# Mutating an antibody Fv against a tRNA sulfurtransferase rhodanese domain

Target, the rhodanese domain of Vibrio vulnificus tRNA sulfurtransferase: IEEHAVVLDIRSPDEEDDSPLEIDGVEVKHIPFYKLSTQFGDLDQSKTYLLYCARGVMSRLQALYLQEQGFNNVKVYRP

Starting Fv: VH: QVQLVQSGAEVKKPGASVKVSCKASGYTFTHYLIHWVRQAPGQGLEWMGYILSGSDIIKYNEKFKGKATMTSDTSASTAYMELSSLRSDDTAVYYCARSTLKLLYFDYWGQGTTVTVSS VL: DIVMTQSPSTLSASVGDRVTITCKASQSVYEVLAWYQQKPGKAPKLLISDATKLQSGVPSRFSGSGSGTEFTLTISSLQPDDFATYFCQQLYDEPLTFGQGTKLEIK

Predicted structure:
């Protein structure tokens, strides 16, 4: 994991409550996927965000979407 | 202007296959998902899966794995769905529909392709 | 699978009436719900996204409300053009299931 990367957990609030994501030495933020497109631009854009979801496909789709919108600081988290 | 134009109606016998096409225009084809939706006669809508052209992203509703095969041709801006081993209960109208990659609603739909499977 | 249950299955109403169609999810889908209108022989048309957001070109007599497990589509003053079948769809979790539909018949 990149030294200045933030893991962005895009799972639902219920999934996060049931299986909290904690990664030693890594900041984790939570924005469910259905709010991501309207909230991503408000994040600190000097950081890189690694998208995480349980199924893997949603994080790929959301990362591609944000990149098409012009955000280059987003990638998929691969645990 | 966004448009999805599907191939024409098909009449098939049980055991045959059919390939339905969905030609997209008016937008960047590789930036959107194409979904396939089934509507049996007198019945509701049933999501079958989606594909993102130019990528390895394909997702099937488990109900249709082995029945449906989704492909695309990026150079033709066309999505395809092939149904194999047709049975009479595969008789339905098949729609293609578009969504953004954020996957929150289907904003444009093709006109539908009627597939009739009869002896 | 998240089951979407619409009520009523058939609704008869007169031009000018206020009509309400409900959609219940078997578990929370938050605001990730769309409404579609389908006329006989035609493809569905998107009316409402994100439970409440009216799509461009859709008459303002249509509105959506709700979140979580219960959602409502309202037509404030029914017009002849509104005779159709209405579907809700959740896009929160795969498979992306639709309600069974509500057929709106004009008396």
């Amino acid at each position: 994991i990149e030294e200045h990367a933030v893991v962005l957990d895009i799972r639902s609030p219920d999934e996060e409550d049931d299986s909290p994501l904690e990664i030693d030495g890594v900041e984790v933020k939570h924005i469910p996927f259905y709010k991501l497109s309207t909230q991503f631009g408000d994040l600190d854009q000097s950081k890189t965000y690694l998208l995480y979801c349980a199924r893997g496909v949603m994080s790929r789709l959301q990362a591609l979407y944000l990149q098409e919108q012009g955000f280059n600081n987003v990638k998929v988290y691969r645990p | 202007q966004v448009q999805l134009v599907q191939s024409g109606a098909e009449v098939k016998k049980p055991g045959a296959s059919v390939k339905v096409s969905c030609k997209a225009s008016g937008y960047t084809f590789t930036h959107y998902l194409i979904h396939w939706v089934r509507q049996a006669p007198g019945q509701g809508l049933e999501w079958m899966g989606y594909i993102l052209s130019g990528s390895d992203i394909i997702k099937y509703n488990e109900k249709f794995k082995g029945k449906a095969t989704m492909t695309s041709d990026t150079s033709a801006s066309t999505a395809y769905m092939e149904l194999s081993s047709l049975r009479s209960d595969d008789t339905a109208v098949y729609y293609c529909a578009r969504s953004t990659l954020k996957l929150l609603y289907f904003d444009y739909w093709g006109q539908g392709t009627t597939v009739t499977v009869s002896s | 699978d998240i089951v979407m249950t619409q009520s009523p299955s058939t609704l008869s109403a007169s031009v000018g009436d206020r009509v309400t169609i409900t959609c219940k999810a078997s578990q929370s889908v938050y605001e990730v719900l769309a409404w579609y209108q389908q006329k006989p022989g035609k493809a569905p048309k998107l009316l409402i996204s994100d439970a409440t957001k009216l799509q461009s070109g859709v008459p303002s007599r249509f509105s959506g409300s709700g979140s979580g497990t219960e959602f409502t589509l309202t037509i404030s003053s029914l017009q002849p053009d509104d005779f159709a079948t209405y579907f809700c769809q959740q896009l929160y979790d795969e498979p992306l299931t639709f309600g069974q539909g509500t057929k709106l018949e004009i008396k």

Residues are numbered sequentially along each chain, and antibody residues are marked heavy or light. Every structure and outcome here reflects a computational prediction, not a laboratory measurement.

The site on the target was mostly helical. It offered nonpolar and aromatic surface at F33, Y34, V57, M58, L61, L64 and Y65, polar groups at S12, S37 and Q62, and charges at R55, R60 and E68. In the starting design, the heavy chain covered the target helix from V57 to E68, while the light chain gathered around target Y34. Each design was compared with the parent sequence, meaning the best one up to that point.

## Design 1: heavy Y50->W, heavy T100->A, light Y30->I

Note on heavy Y50->W, heavy T100->A and light Y30->I: predicted binding went down sharply. In the parent, heavy Y50 lay against target V57 and L61, heavy T100 grazed target Y65, and light Y30 rested on target P13 and Y34. The variant could not be placed reliably on the target. Reshaping two aromatic contacts at once may have been too much, but no single mutation could be blamed.

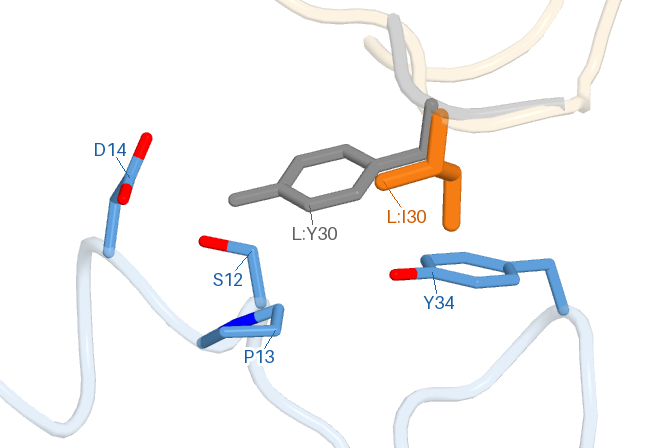
Light Y30->I, overlaid on the parent's pose near target S12, P13, D14 and Y34, with the old side chain gray, the new one orange and target residues blue. In every panel, a dashed line is a polar contact in that particular model; the discussion ignores those that don't recur across predictions.

## Design 2: heavy H31->N

It seemed from the prediction that the heavy H31->N variant bound about as strongly as the parent sequence. The CDR-H1 histidine had packed against target E68 and hydrogen-bonded to it, whereas the smaller asparagine hardly reached it. That hydrogen bond therefore appeared to contribute little. The histidine stayed.

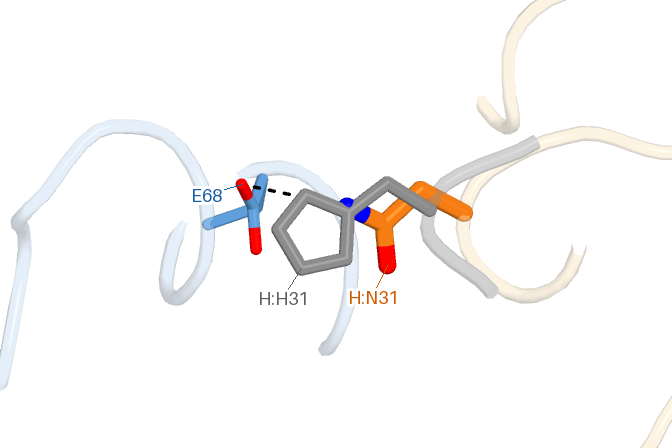
Heavy H31->N beside target E68.

## Design 3: heavy D56->G

The predicted effect of heavy D56->G was much weaker binding. The CDR-H2 aspartate had formed a salt bridge with target R60, and glycine made no lasting contact in its place. Heavy L104 also lost its packing against target F33 and Y34. Glycine removes the charge and loosens the backbone, and either change could have unsettled the wider interface.

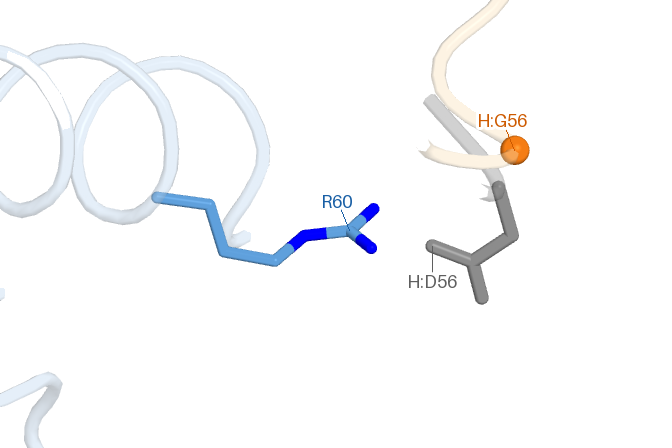
Heavy D56->G beside target R60.

## Design 4: heavy K102->R

The heavy K102->R variant was set against the parent sequence, and its computed binding was indistinguishable. The CDR-H3 lysine had lain against target S37 and Y65, with a backbone hydrogen bond to target Q62. Arginine kept the packing and hydrogen-bonded to target S37 instead. One long, positive side chain apparently served as well as the other, and the mutation was not kept.

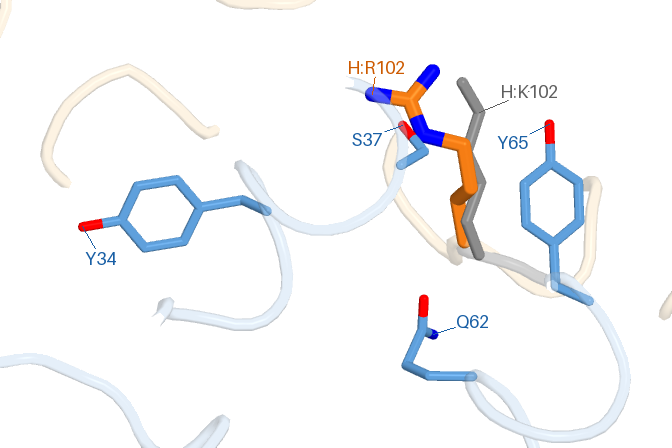
Heavy K102->R among target Y34, S37, Q62 and Y65.

## Design 5: heavy H31->K, heavy K102->P, light Y92->D

In terms of predicted binding, heavy H31->K with heavy K102->P and light Y92->D was a long step backward. No dependable pose emerged, so the new contacts were unknown. In the parent, heavy H31 met target E68, heavy K102 met target S37, Q62 and Y65, and light Y92 covered target S12 and Y34. A short carboxylate is a poor substitute for a ring lying against another ring, and proline constrains a loop, so there was more than one plausible cause.

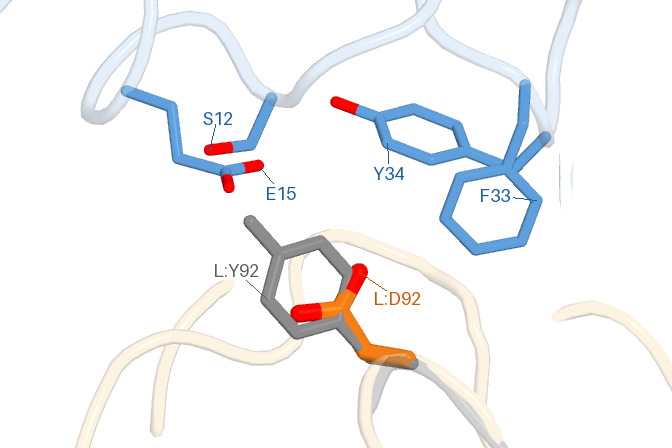
Light Y92->D, overlaid on the parent's pose near target S12, E15, F33 and Y34.

## Design 6: light Y92->F

Note on light Y92->F: predicted binding went up. Without its hydroxyl, this CDR-L3 residue lost a hydrogen bond to target S12, but the ring still lay against target S12 and Y34 and now reached target F33. Nearby, light Y30 gained packing with target S12 and a hydrogen bond to the backbone of target D14.

Elsewhere, heavy H31 lost its hydrogen bond to target E68, heavy L101 lost its backbone bond to target Q62, and heavy Y50 eased off target L61. A closer fit on the aromatic patch probably outweighed these losses. This design became the parent sequence.

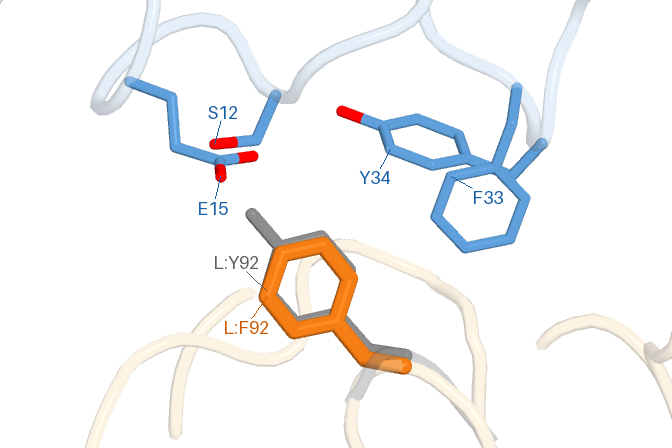
Light Y92->F among target S12, E15, F33 and Y34.

## Design 7: heavy I57->L, light E31->N, light D93->L

The variant with heavy I57->L, light E31->N and light D93->L seemed, as modelled, to bind far less strongly than the parent sequence. Heavy I57 had rested on target R60 and L61, light E31 had touched target Y34, and light D93 had formed a salt bridge with target R55. Leucine cannot make that charge pair, which offered one explanation, but the variant's placement was too uncertain to show what had changed.

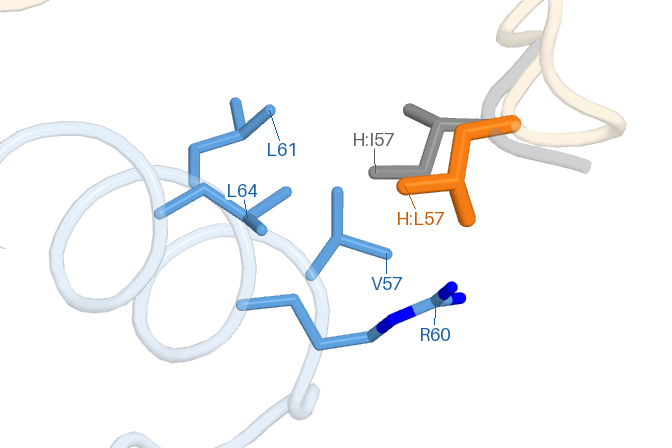
Heavy I57->L, overlaid on the parent's pose near target V57, R60, L61 and L64.

## Design 8: heavy H31->K, heavy S53->P, heavy K102->P

The expected effect of heavy H31->K, S53->P and K102->P together was weaker binding. Heavy K31 added a salt bridge to target E68, while heavy position 53 had no stable contact before or after. Heavy P102 kept the backbone bond to target Q62 and the packing with target Y65, but lacked the hydrogen bond that lysine made to target S37 in this parent. Heavy L104 also came away from target Y34. The prolines may have strained their loops by more than the new charge pair could repay.

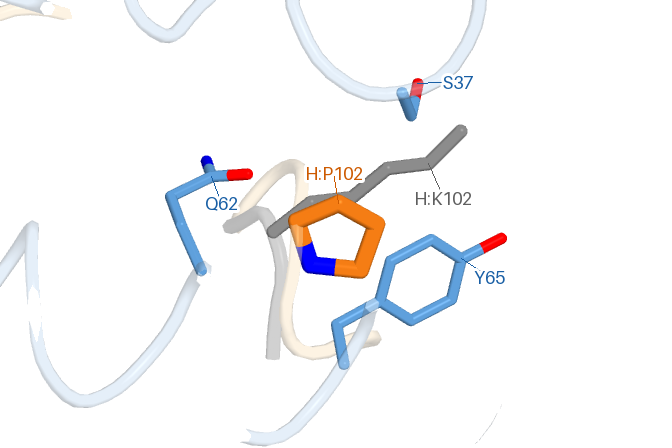
Heavy K102->P near target S37, Q62 and Y65.

## Design 9: heavy Y50->I, heavy K102->S, heavy L103->F

Set against the parent sequence, the variant with heavy Y50->I, K102->S and L103->F was far inferior in computed binding. In the parent, heavy Y50 only brushed target V57 and L61, heavy L103 only brushed target M58 and L61, and heavy K102 engaged target S37, Q62 and Y65. The variant had no trustworthy pose, and the old contacts alone did not explain so large a drop.

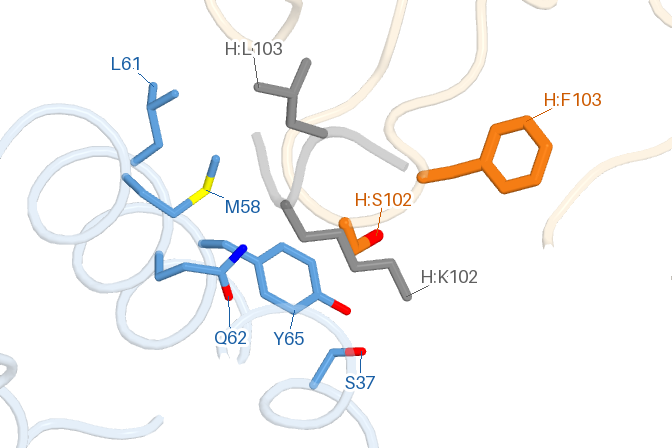
Heavy K102->S and L103->F with target S37, M58, L61, Q62 and Y65.

## Design 10: heavy K102->P

In terms of predicted binding, heavy K102->P alone was a step backward. Proline sat against target Q62 and Y65, but the hydrogen bonds to target S37 and Q62 were both absent. Proline has no backbone NH and restricts backbone angles, so it may have held CDR-H3 in a less suitable shape. It could also have contributed to the losses in designs 5 and 8.

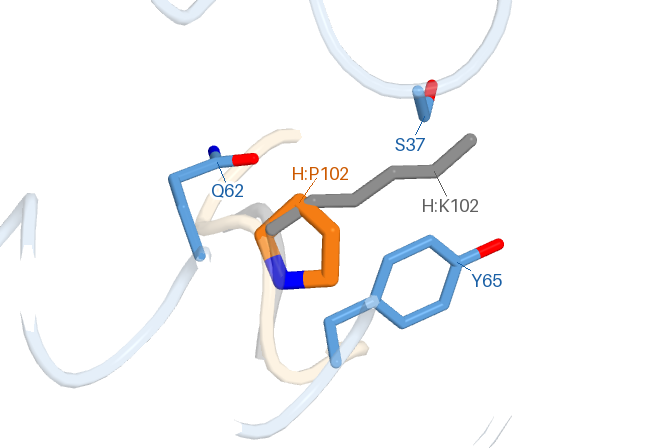
Heavy K102->P beside target S37, Q62 and Y65.

## Design 11: heavy H31->R

The heavy H31->R variant appeared in the prediction to bind about as strongly as the parent sequence. Arginine preserved the histidine's contact with target E68 and added a salt bridge. Charge pairs at the edge of an interface often gain little because water competes for both partners, and that may have applied here. As in design 2, the interaction with target E68 changed to little effect, and the parent was retained.

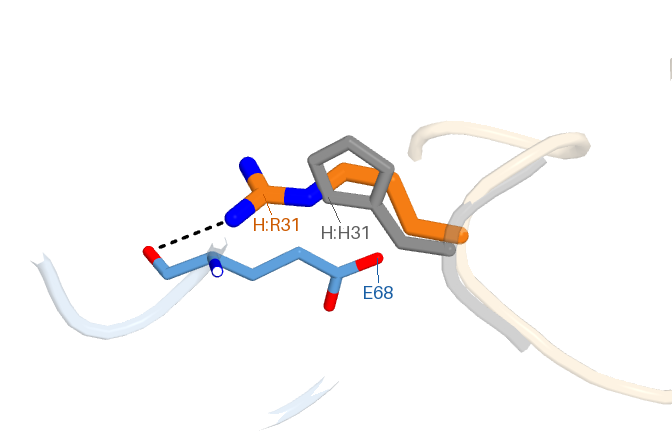
Heavy H31->R beside target E68.

## Design 12: light L91->G

The likely effect of light L91->G, as computed, was stronger binding. Leucine and glycine each made only glancing contact with target F33, so direct contacts did not explain the gain. The difference appeared in CDR-H3, where heavy L103 replaced heavy L104 against target Y34. Removing the light-chain side chain may have given that loop room to settle. The mutation joined light Y92->F in the parent sequence.

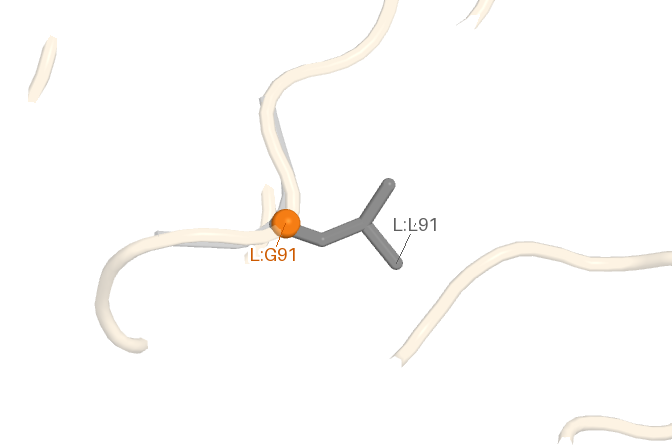
Light L91->G, with no target residue near enough to be drawn.

## Design 13: heavy I57->Y

When the heavy I57->Y variant was compared with the parent sequence, its predicted binding was far inferior. Tyrosine lay against target R60 and L61, as isoleucine had, but neighbouring heavy D56 lost its salt bridge to target R60. The larger ring probably crowded the pair apart. This echoed design 3, where loss of the same salt bridge also accompanied a large decline.

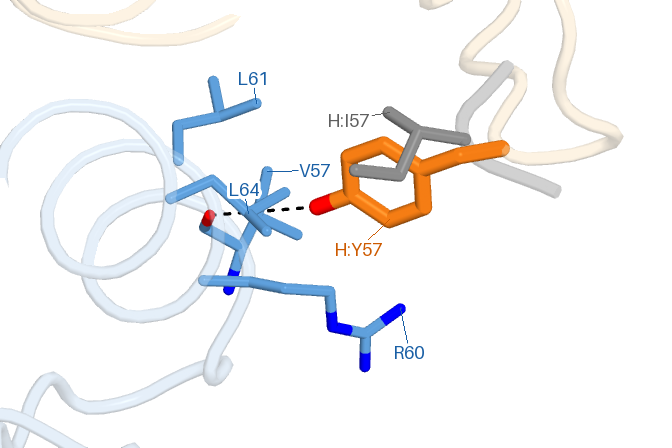
Heavy I57->Y among target V57, R60, L61 and L64.

## Design 14: heavy K59->Q, heavy K102->A, heavy L104->F

In terms of modelled binding, heavy K59->Q, K102->A and L104->F together were an improvement. Neither heavy K59 nor heavy L104 had held a consistent contact in the parent. Now heavy Q59 lay against target V57, heavy F104 covered target M58 and L61, and heavy Y50 regained its packing with target L61. Heavy A102 gave up the hydrogen bond to target S37 but kept the backbone bond to target Q62 and the contact with target Y65.

Fuller coverage of the helix's nonpolar face was a plausible reason, although the credit could not be divided among the mutations. All three were carried into the parent sequence.

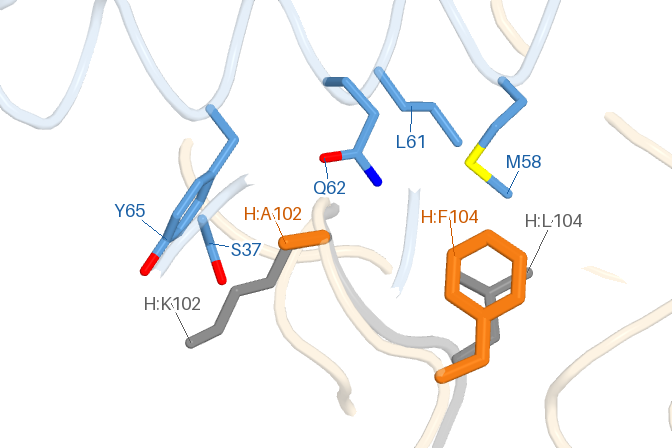
Heavy K102->A and L104->F with target S37, M58, L61, Q62 and Y65.

## Design 15: heavy Q59->I

Note on heavy Q59->I: predicted binding stayed put. Isoleucine touched target V57 just as glutamine had, and heavy T100 gained a contact with target Y65. A more hydrophobic partner for target V57 seemed to offer no advantage, so glutamine remained.

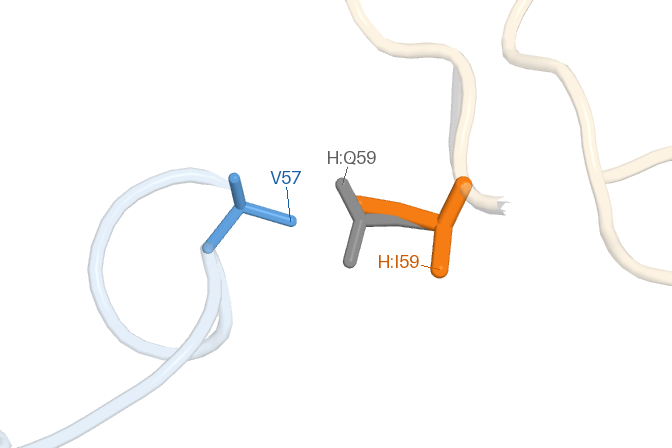
Heavy Q59->I beside target V57.

## The overall best design

Design 14 was the best of the series, carrying heavy K59->Q, K102->A and L104->F with light L91->G and Y92->F. Its interface was modelled with confidence, and it was predicted to bind far better than the starting Fv.

Its sequence: VH: QVQLVQSGAEVKKPGASVKVSCKASGYTFTHYLIHWVRQAPGQGLEWMGYILSGSDIIQYNEKFKGKATMTSDTSASTAYMELSSLRSDDTAVYYCARSTLALFYFDYWGQGTTVTVSS VL: DIVMTQSPSTLSASVGDRVTITCKASQSVYEVLAWYQQKPGKAPKLLISDATKLQSGVPSRFSGSGSGTEFTLTISSLQPDDFATYFCQQGFDEPLTFGQGTKLEIK

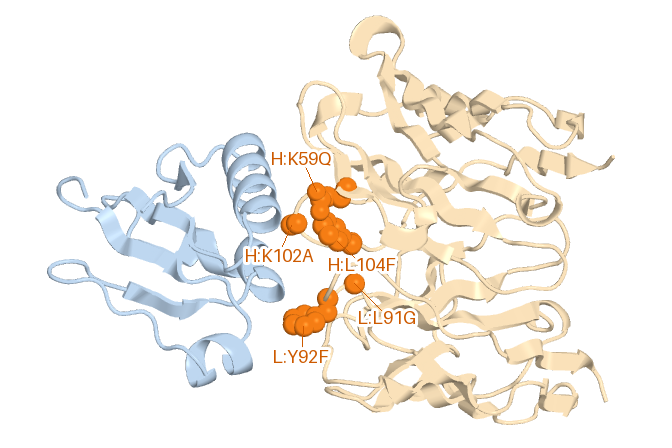
The whole final complex, with the target pale blue, the Fv pale orange and side chains that differ from the start as orange spheres.

## What this target wanted from a binder

On the helix bearing target V57, M58, L61, L64 and Y65, the predictions favored broad, mostly nonpolar coverage, supplied by heavy L33, Y50, I57, L101 and F104, with glutamine or isoleucine at heavy 59. They also favored aspartate at heavy 56 facing target R60, with a compact aliphatic neighbour at heavy 57. Light D93 provided another salt bridge, to target R55, though it was never changed alone.

Around target S12, F33 and Y34, the preferred arrangement had phenylalanine at light 92 and glycine at light 91, with light Y30 and heavy L103 also against target Y34. Heavy 31 accepted histidine, asparagine or arginine. Heavy 102 accepted lysine or arginine, and alanine in combination with other mutations, so its positive charge did not appear essential.

The predictions argued against glycine at heavy 56, a bulky tyrosine at heavy 57 and proline at heavy 102. Replacing heavy Y50, light Y30 or light D93, or putting a charge at light 92, also looked risky, although that evidence came only from designs with several mutations.